A phenylalanine on a loop of the target, an ASCH domain-containing protein from Clostridium, sat amid the site covered by this nanobody, with a leucine beside it and lysines and arginines around it.

Target sequence: MEKPILFNTEMVQAILEGRKTQTRRIIKNKYENADIQWFRNKYGTRLVYMQNDVEEPIKNPDGTTSHKLRAMEEIKEPYEIGDILYVRETWMIQSMKNFDKKVKFLYKAEPNKELNEVSLTSERYEDLIKYFCKNGWQPSLFMPKTAARIFLKVVGVRAEKLQALDYEEAIREGIKAGYDGWTSVFKDLWDSTVNKKDIDMYGWNSNPWVWVIEFEKIEKC

Starting nanobody: QVQLQESGGGSVQAGGSLTLSCAASGYTEGIIAMGWFRQAPGKENEGVAAILLETDEETYADSVKGRFTISRDNAKDTVYLRMNSLKPEDTAIYYCASERESPSRNGEIIYWGQGTQVTVSS

Predicted starting complex, target first:
Amino acid sequence: MEKPILFNTEMVQAILEGRKTQTRRIIKNKYENADIQWFRNKYGTRLVYMQNDVEEPIKNPDGTTSHKLRAMEEIKEPYEIGDILYVRETWMIQSMKNFDKKVKFLYKAEPNKELNEVSLTSERYEDLIKYFCKNGWQPSLFMPKTAARIFLKVVGVRAEKLQALDYEEAIREGIKAGYDGWTSVFKDLWDSTVNKKDIDMYGWNSNPWVWVIEFEKIEKC
Amino acid sequence: QVQLQESGGGSVQAGGSLTLSCAASGYTEGIIAMGWFRQAPGKENEGVAAILLETDEETYADSVKGRFTISRDNAKDTVYLRMNSLKPEDTAIYYCASERESPSRNGEIIYWGQGTQVTVSS
Repeated sequence: MEKPILFNTEMVQAILEGRKTQTRRIIKNKYENADIQWFRNKYGTRLVYMQNDVEEPIKNPDGTTSHKLRAMEEIKEPYEIGDILYVRETWMIQSMKNFDKKVKFLYKAEPNKELNEVSLTSERYEDLIKYFCKNGWQPSLFMPKTAARIFLKVVGVRAEKLQALDYEEAIREGIKAGYDGWTSVFKDLWDSTVNKKDIDMYGWNSNPWVWVIEFEKIEKC
Repeated sequence: QVQLQESGGGSVQAGGSLTLSCAASGYTEGIIAMGWFRQAPGKENEGVAAILLETDEETYADSVKGRFTISRDNAKDTVYLRMNSLKPEDTAIYYCASERESPSRNGEIIYWGQGTQVTVSS
């Protein structure tokens, strides 16, 4: 039911400040010889991988050419409207109470804020001692779900080319920029999150396909 | 009841490359993330890289960013860690980890592999 989502510290801060309400996630092309495109038929419009025929064309006796079948595969969105997301962020263990199996956590986005103390199963508590109990900030991955403090409700999901983003949406992505020069600010942010080996395929300049996830922060009682 | 089988460890000279793999088997429905941790002799365990299976979002420790790449195959139960530009400091036992949402109300379950040794000589 509840799904994890990762944000770096700066983006968590933007969410906490109410500035960030959108996030864009790369739609990776699974196939070297396929295009990502809209496909429309009588059942509606959907985003697909359209893989071209990779075999040599067959030359027919009448001089025409036949191609083998094109492969088509629907691209599923990563989240659905109504999904509840729990944010995983840079974290650390502040203290542990072995008798009660309780742990207090720190969050890099608000290191001075009052801390959650949570009760854990003995098994999870022992995992924290063995694998995560160190001095210093841990990456967001494998942050315990019970330590999650920020919850988001998905209110919109769509696919678009990255450069369809406008100024208003760039602000909702969490950048701090004026109307003049915002594109350069967003480009730098986007490219910094893309591995160097992938920049030609998924960097800003390549204008990749992205899922746009719209969300609102909710209070979880 | 997820079993993790690592492979691909070994010895290389500094500047070399290795690719680790981790295959998950057993009750693999509901796995939400897979990744790699490492422990050097006399050091604390540290997270290296991981991938969210539903979104393919990747995360890396600062010490390996730009040198290591996590990926998975289309069968979805195997992840790889391609390690380039290896340094003696990367010498460690590398553990595969898999996270599944627990059906119980009190958290998540992390499954650990047995570990595979990576040794980088200067």

Numbering is sequential along each chain. That phenylalanine, F142, initially met binder residues F37, A97, E99 and I110, while its neighbor L141 met binder A33, A50 and T59. All structures and binding effects here are computational estimates that only experiments could confirm.

## Candidate 1: position 103

Changing P to R at position 103 was predicted to improve binding greatly. Neither side chain at this CDR3 position held a steady contact, although binder N45 gained a hydrogen bond to the backbone of target K130. Removing proline may have relaxed the loop, but the contacts did not establish a cause. This became the baseline.

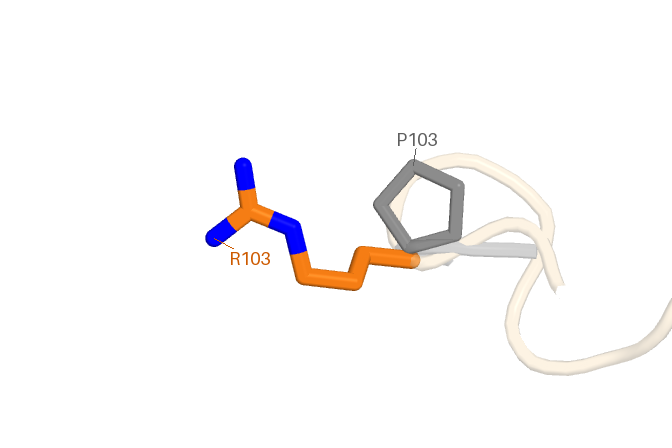
P to R at position 103, with no target residue near enough to draw; close-ups show old side chains in gray, new ones in orange and target residues in blue. In every panel, a dashed line is a polar contact in that particular model; some don't hold up in repeat predictions, and the text doesn't count them.

## Candidate 2: positions 50 and 110

Together, A to Y at position 50 and I to A at position 110 were expected to reduce affinity sharply. In CDR2, the tyrosine traded alanine's contact with target L141 for P139, F142 and a hydrogen bond to Q138. In CDR3, residue 110 moved from target F142 to L141. The pose shifted, perhaps to accommodate the ring, and framework contacts with target K130, Y131 and F132 were lost.

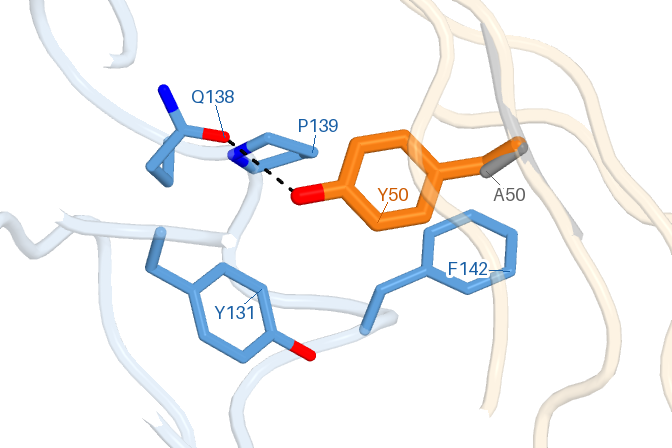
A to Y at position 50 near target Y131, Q138, P139 and F142, with the old binder overlaid on the new pose.

## Candidate 3: positions 51 and 52

Pairing I to L at position 51 with L to W at position 52 was predicted to impair binding severely. In CDR2, I51 had grazed target L141, and L52 had rested against L6 and L141. The candidate could not be placed reliably, so crowding by tryptophan remained only a possible explanation.

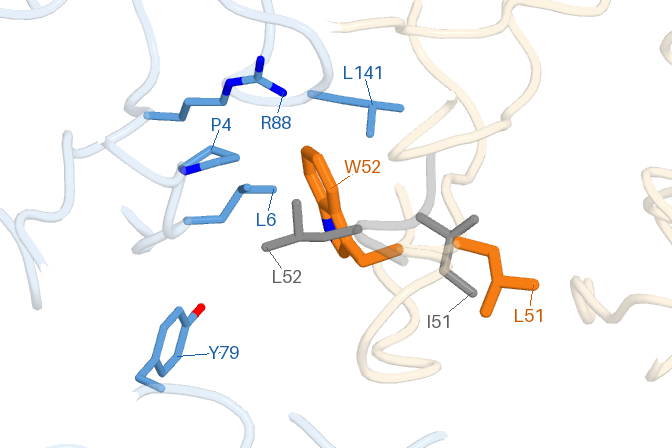
I to L at position 51 and L to W at position 52, near target P4, L6, Y79 and L141.

## Candidate 4: positions 29 and 107

E to D at position 29, combined with G to T at position 107, was expected to enhance affinity. CDR1 residue 29 made no lasting contact in either form. The threonine brushed target T121, where glycine had no steady partner, and may have restrained CDR3, though neither substitution was tested alone. Both entered the baseline.

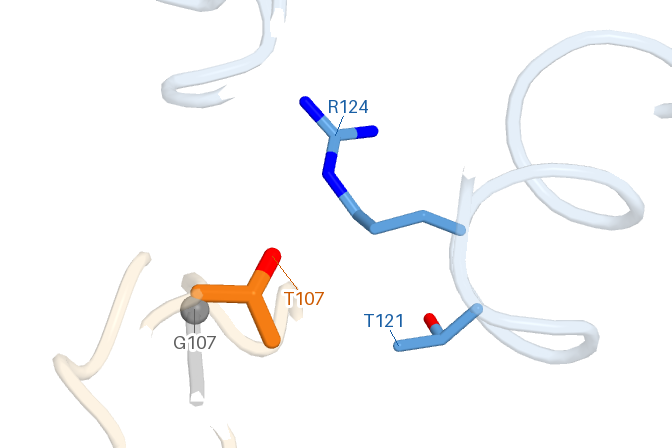
G to T at position 107 beside target T121 and R124.

## Candidate 5: positions 50 and 99

With A to F at position 50 and E to Y at position 99, a large reduction in affinity was expected. Binder A50 had nestled against target L141 and F142, while E99 touched F142 and formed a salt bridge with R88. No dependable pose emerged. Added bulk, the missing charge or both could have been responsible.

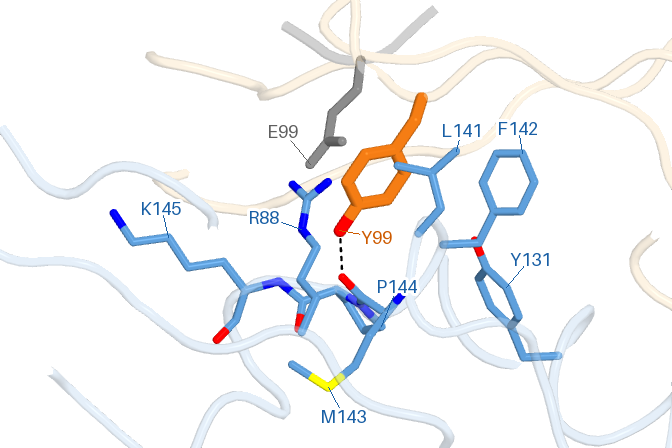
E to Y at position 99 near target R88, L141 and F142.

## Candidate 6: position 110

On its own, I to Y at position 110 was predicted to impair binding strongly. Isoleucine had lain against target R124 and F142; tyrosine met F132 and F142 and hydrogen-bonded to the latter's backbone. However, binder A33 lost its packing with target L141, E108 its packing with R124, and W112 its hydrogen bond to D127. The larger ring apparently disturbed the surrounding fit.

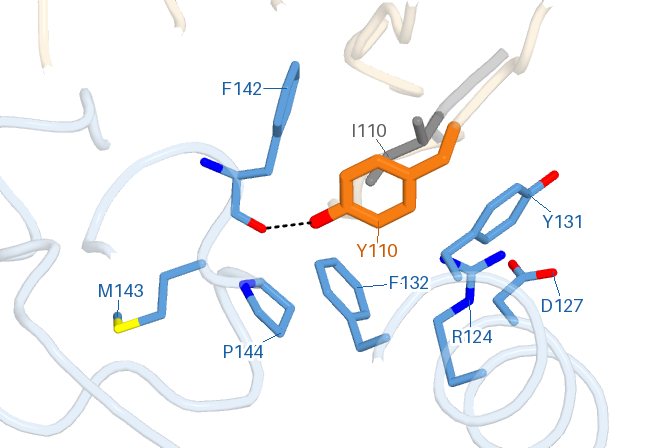
I to Y at position 110 among target R124, F132 and F142.

## Candidate 7: position 57

Substituting E to L at position 57 was expected to reduce affinity greatly. This CDR2 glutamate had both leaned on target L6 and formed a salt bridge with R25. Leucine could supply nonpolar contact but no charge, and its pose was uncertain, suggesting that the salt bridge was an anchor.

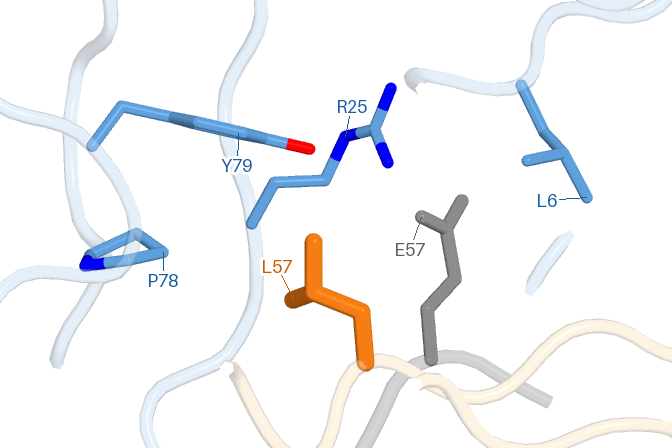
E to L at position 57 near target L6 and R25.

## Candidate 8: positions 53 and 102

The combination of L to V at position 53 and S to D at position 102 was predicted to improve binding. Neither position, in CDR2 and CDR3 respectively, touched the target steadily before or after. Binder R105 gained contact with target T121 while I110 lost F142, hinting at an indirect loop adjustment. This candidate became the baseline.

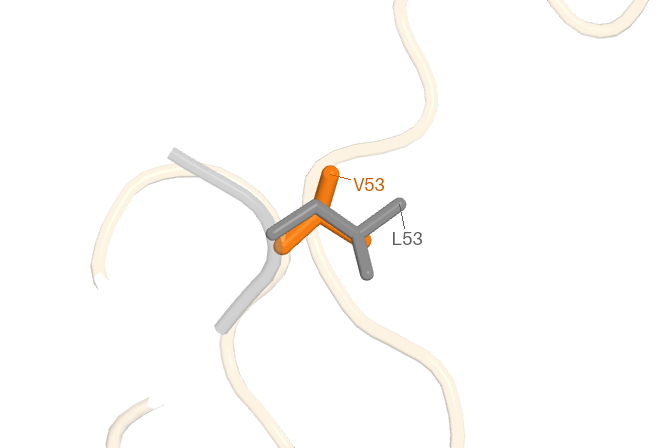
L to V at position 53, with no target residue within drawing range.

## Candidate 9: positions 35 and 106

G to H at position 35, along with N to A at position 106, was expected to reduce affinity. In CDR1, histidine pressed against target L141 and F142, where glycine had only skimmed F142. In CDR3, alanine gave up asparagine's hydrogen bond to target K145 and merely grazed T146. Binder E99 also lost contact with target F142, so crowding or the missing bond might explain the result. The baseline stayed unchanged.

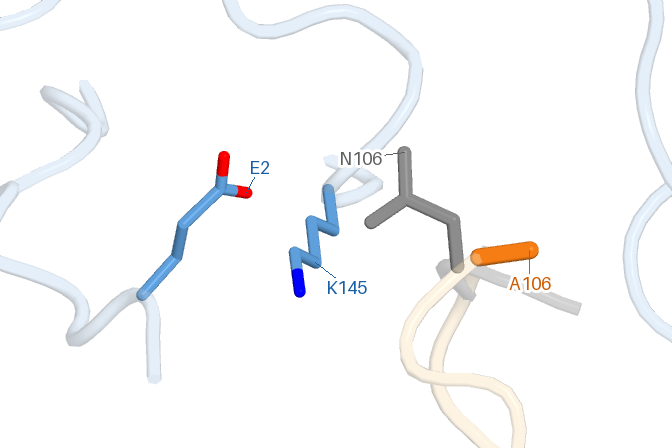
N to A at position 106 near target E2 and K145.

## Candidate 10: positions 101 and 108

A steep drop in affinity was expected from E to I at position 101 with E to D at position 108. Isoleucine removed a salt bridge to target K145. The shorter aspartate kept its links to target R124 and the K145 backbone but no longer reached R88 or P144. Both charge and reach plausibly mattered in this part of CDR3.

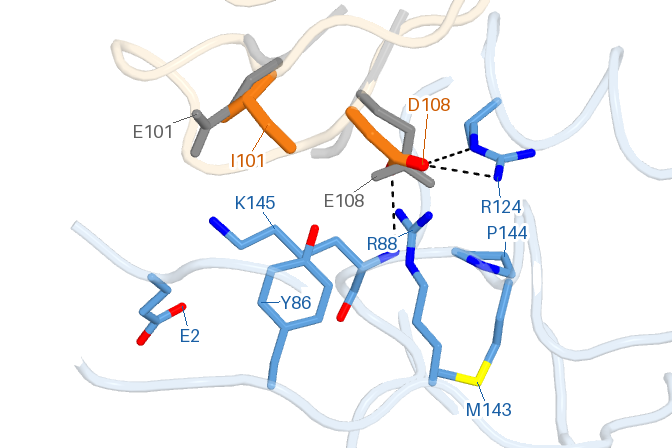
E to I at position 101 and E to D at position 108, near target R88, R124, P144 and K145.

## Candidate 11: position 33

The substitution A to L at position 33 was predicted to impair binding. In CDR1, leucine added target F142 to alanine's contact with L141. Yet binder E101 lost its salt bridge to target K145, and E44 its hydrogen bond to N135, suggesting that central bulk unsettled polar contacts farther out.

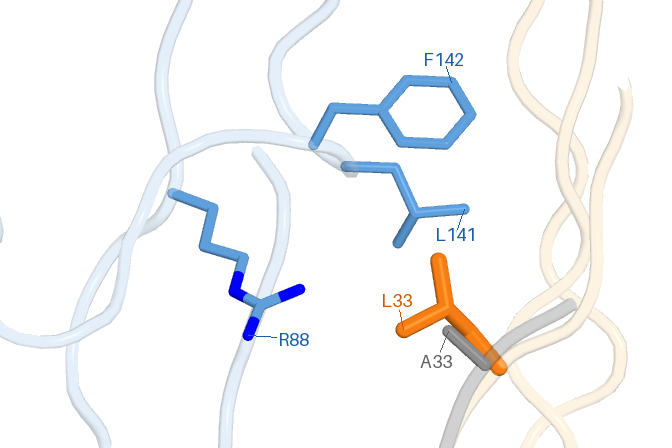
A to L at position 33 beside target R88, L141 and F142.

## Candidate 12: positions 106 and 110

N to D at position 106 plus I to T at position 110 was expected to reduce affinity. Aspartate replaced the hydrogen bond to target K145 with salt bridges to K145 and K220, but approached the like-charged E2, and binder E101 lost its own bridge to K145. Threonine exchanged nonpolar contact with target R124 and F132 for a hydrogen bond to R124. The new polar links apparently did not repay these costs.

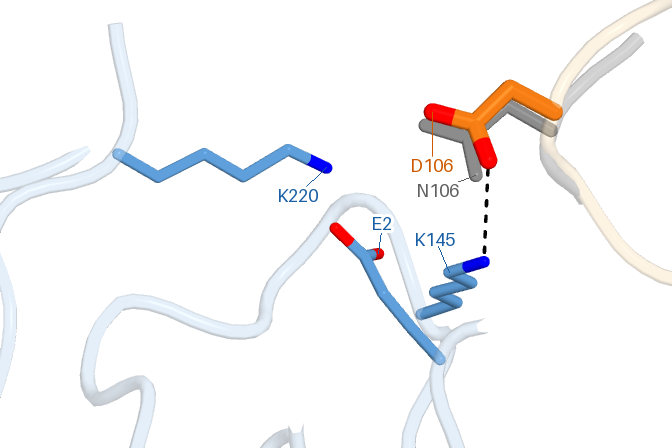
N to D at position 106 among target E2, K145 and K220.

## Candidate 13: position 107

Changing T to R at position 107 was predicted to impair binding substantially. Threonine had lightly touched target T121, R124 and K145, whereas arginine only brushed E123. Binder R105 lost both its contact with target T121 and its salt bridge to E123. A long, positive side chain may have disrupted the loop beside these basic target residues.

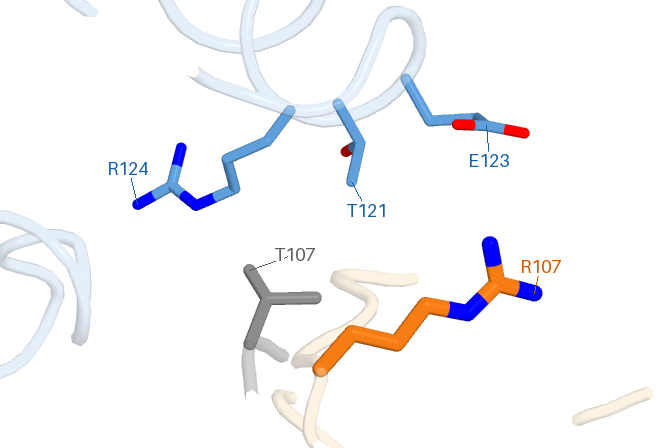
T to R at position 107 near target T121, E123 and R124.

## Candidate 14: positions 52 and 97

Combining L to F at position 52 with A to G at position 97 was expected to reduce affinity greatly. Phenylalanine firmed up leucine's light contacts with target P4, L6 and L141, while glycine in CDR3 lost alanine's slight touch on F142. Binder E44 lost its hold on target C133, K134 and N135, so a closer local fit may have come at the expense of the framework.

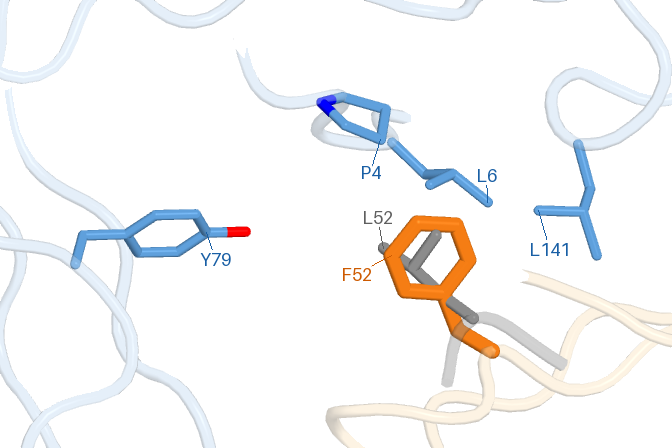
L to F at position 52 near target P4, L6 and L141.

## Candidate 15: positions 103 and 106

R to W at position 103 together with N to H at position 106 was predicted to impair binding severely. Arginine had by now settled against target M1, which tryptophan scarcely reached, and histidine lost asparagine's hydrogen bond to target K145. Binder E58 also drew near the like-charged target D198. Either ring might have misfit the loop.

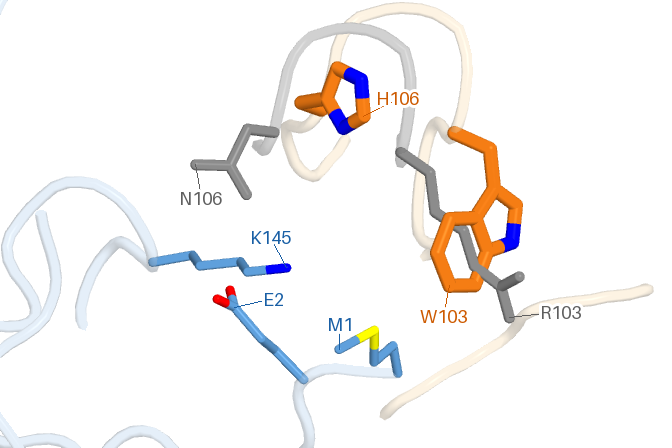
R to W at position 103 and N to H at position 106, near target M1, E2 and K145.

## The resulting design and the site

Candidate 8 was the best overall, with a confidently modelled interface and a large predicted improvement in binding over the start. It carried D29, V53, D102, R103 and T107, all at positions that initially lacked steady target contacts.

Final nanobody: QVQLQESGGGSVQAGGSLTLSCAASGYTDGIIAMGWFRQAPGKENEGVAAILVETDEETYADSVKGRFTISRDNAKDTVYLRMNSLKPEDTAIYYCASEREDRSRNTEIIYWGQGTQVTVSS

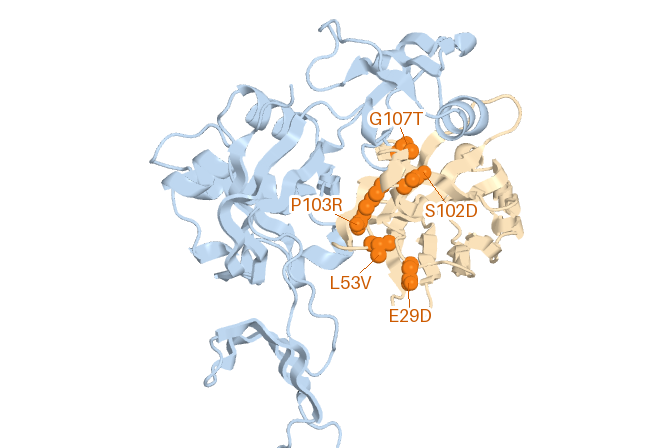
The final complex, with the target pale blue, the binder pale orange and side chains changed from the start as orange spheres.

The predictions favored compact binder residues around target L141 and F142: alanine at 33 and, judging from paired substitutions, G35, A50 and nothing larger than leucine at 52. Binder I110 suited the surface formed by target R124 and F132, while framework F37 and W112 supplied aromatic contact around Y131 and F132. Binder E44 and N45 hydrogen-bonded along the target stretch from K130 to N135.

The target's basic residues favored glutamates: binder E57 for R25, E99 for R88, E101 for K145, and E108 for R88 and R124, with only E57 tested alone. Binder E54 and E58 paired with target K3 and K28 but were never varied. In CDR3, the preferred designs had R103, a neutral amide at 106 and a small side chain at 107. The predictions argued against adding central bulk, removing or shortening those glutamates, and gaining a local contact at the cost of established ones.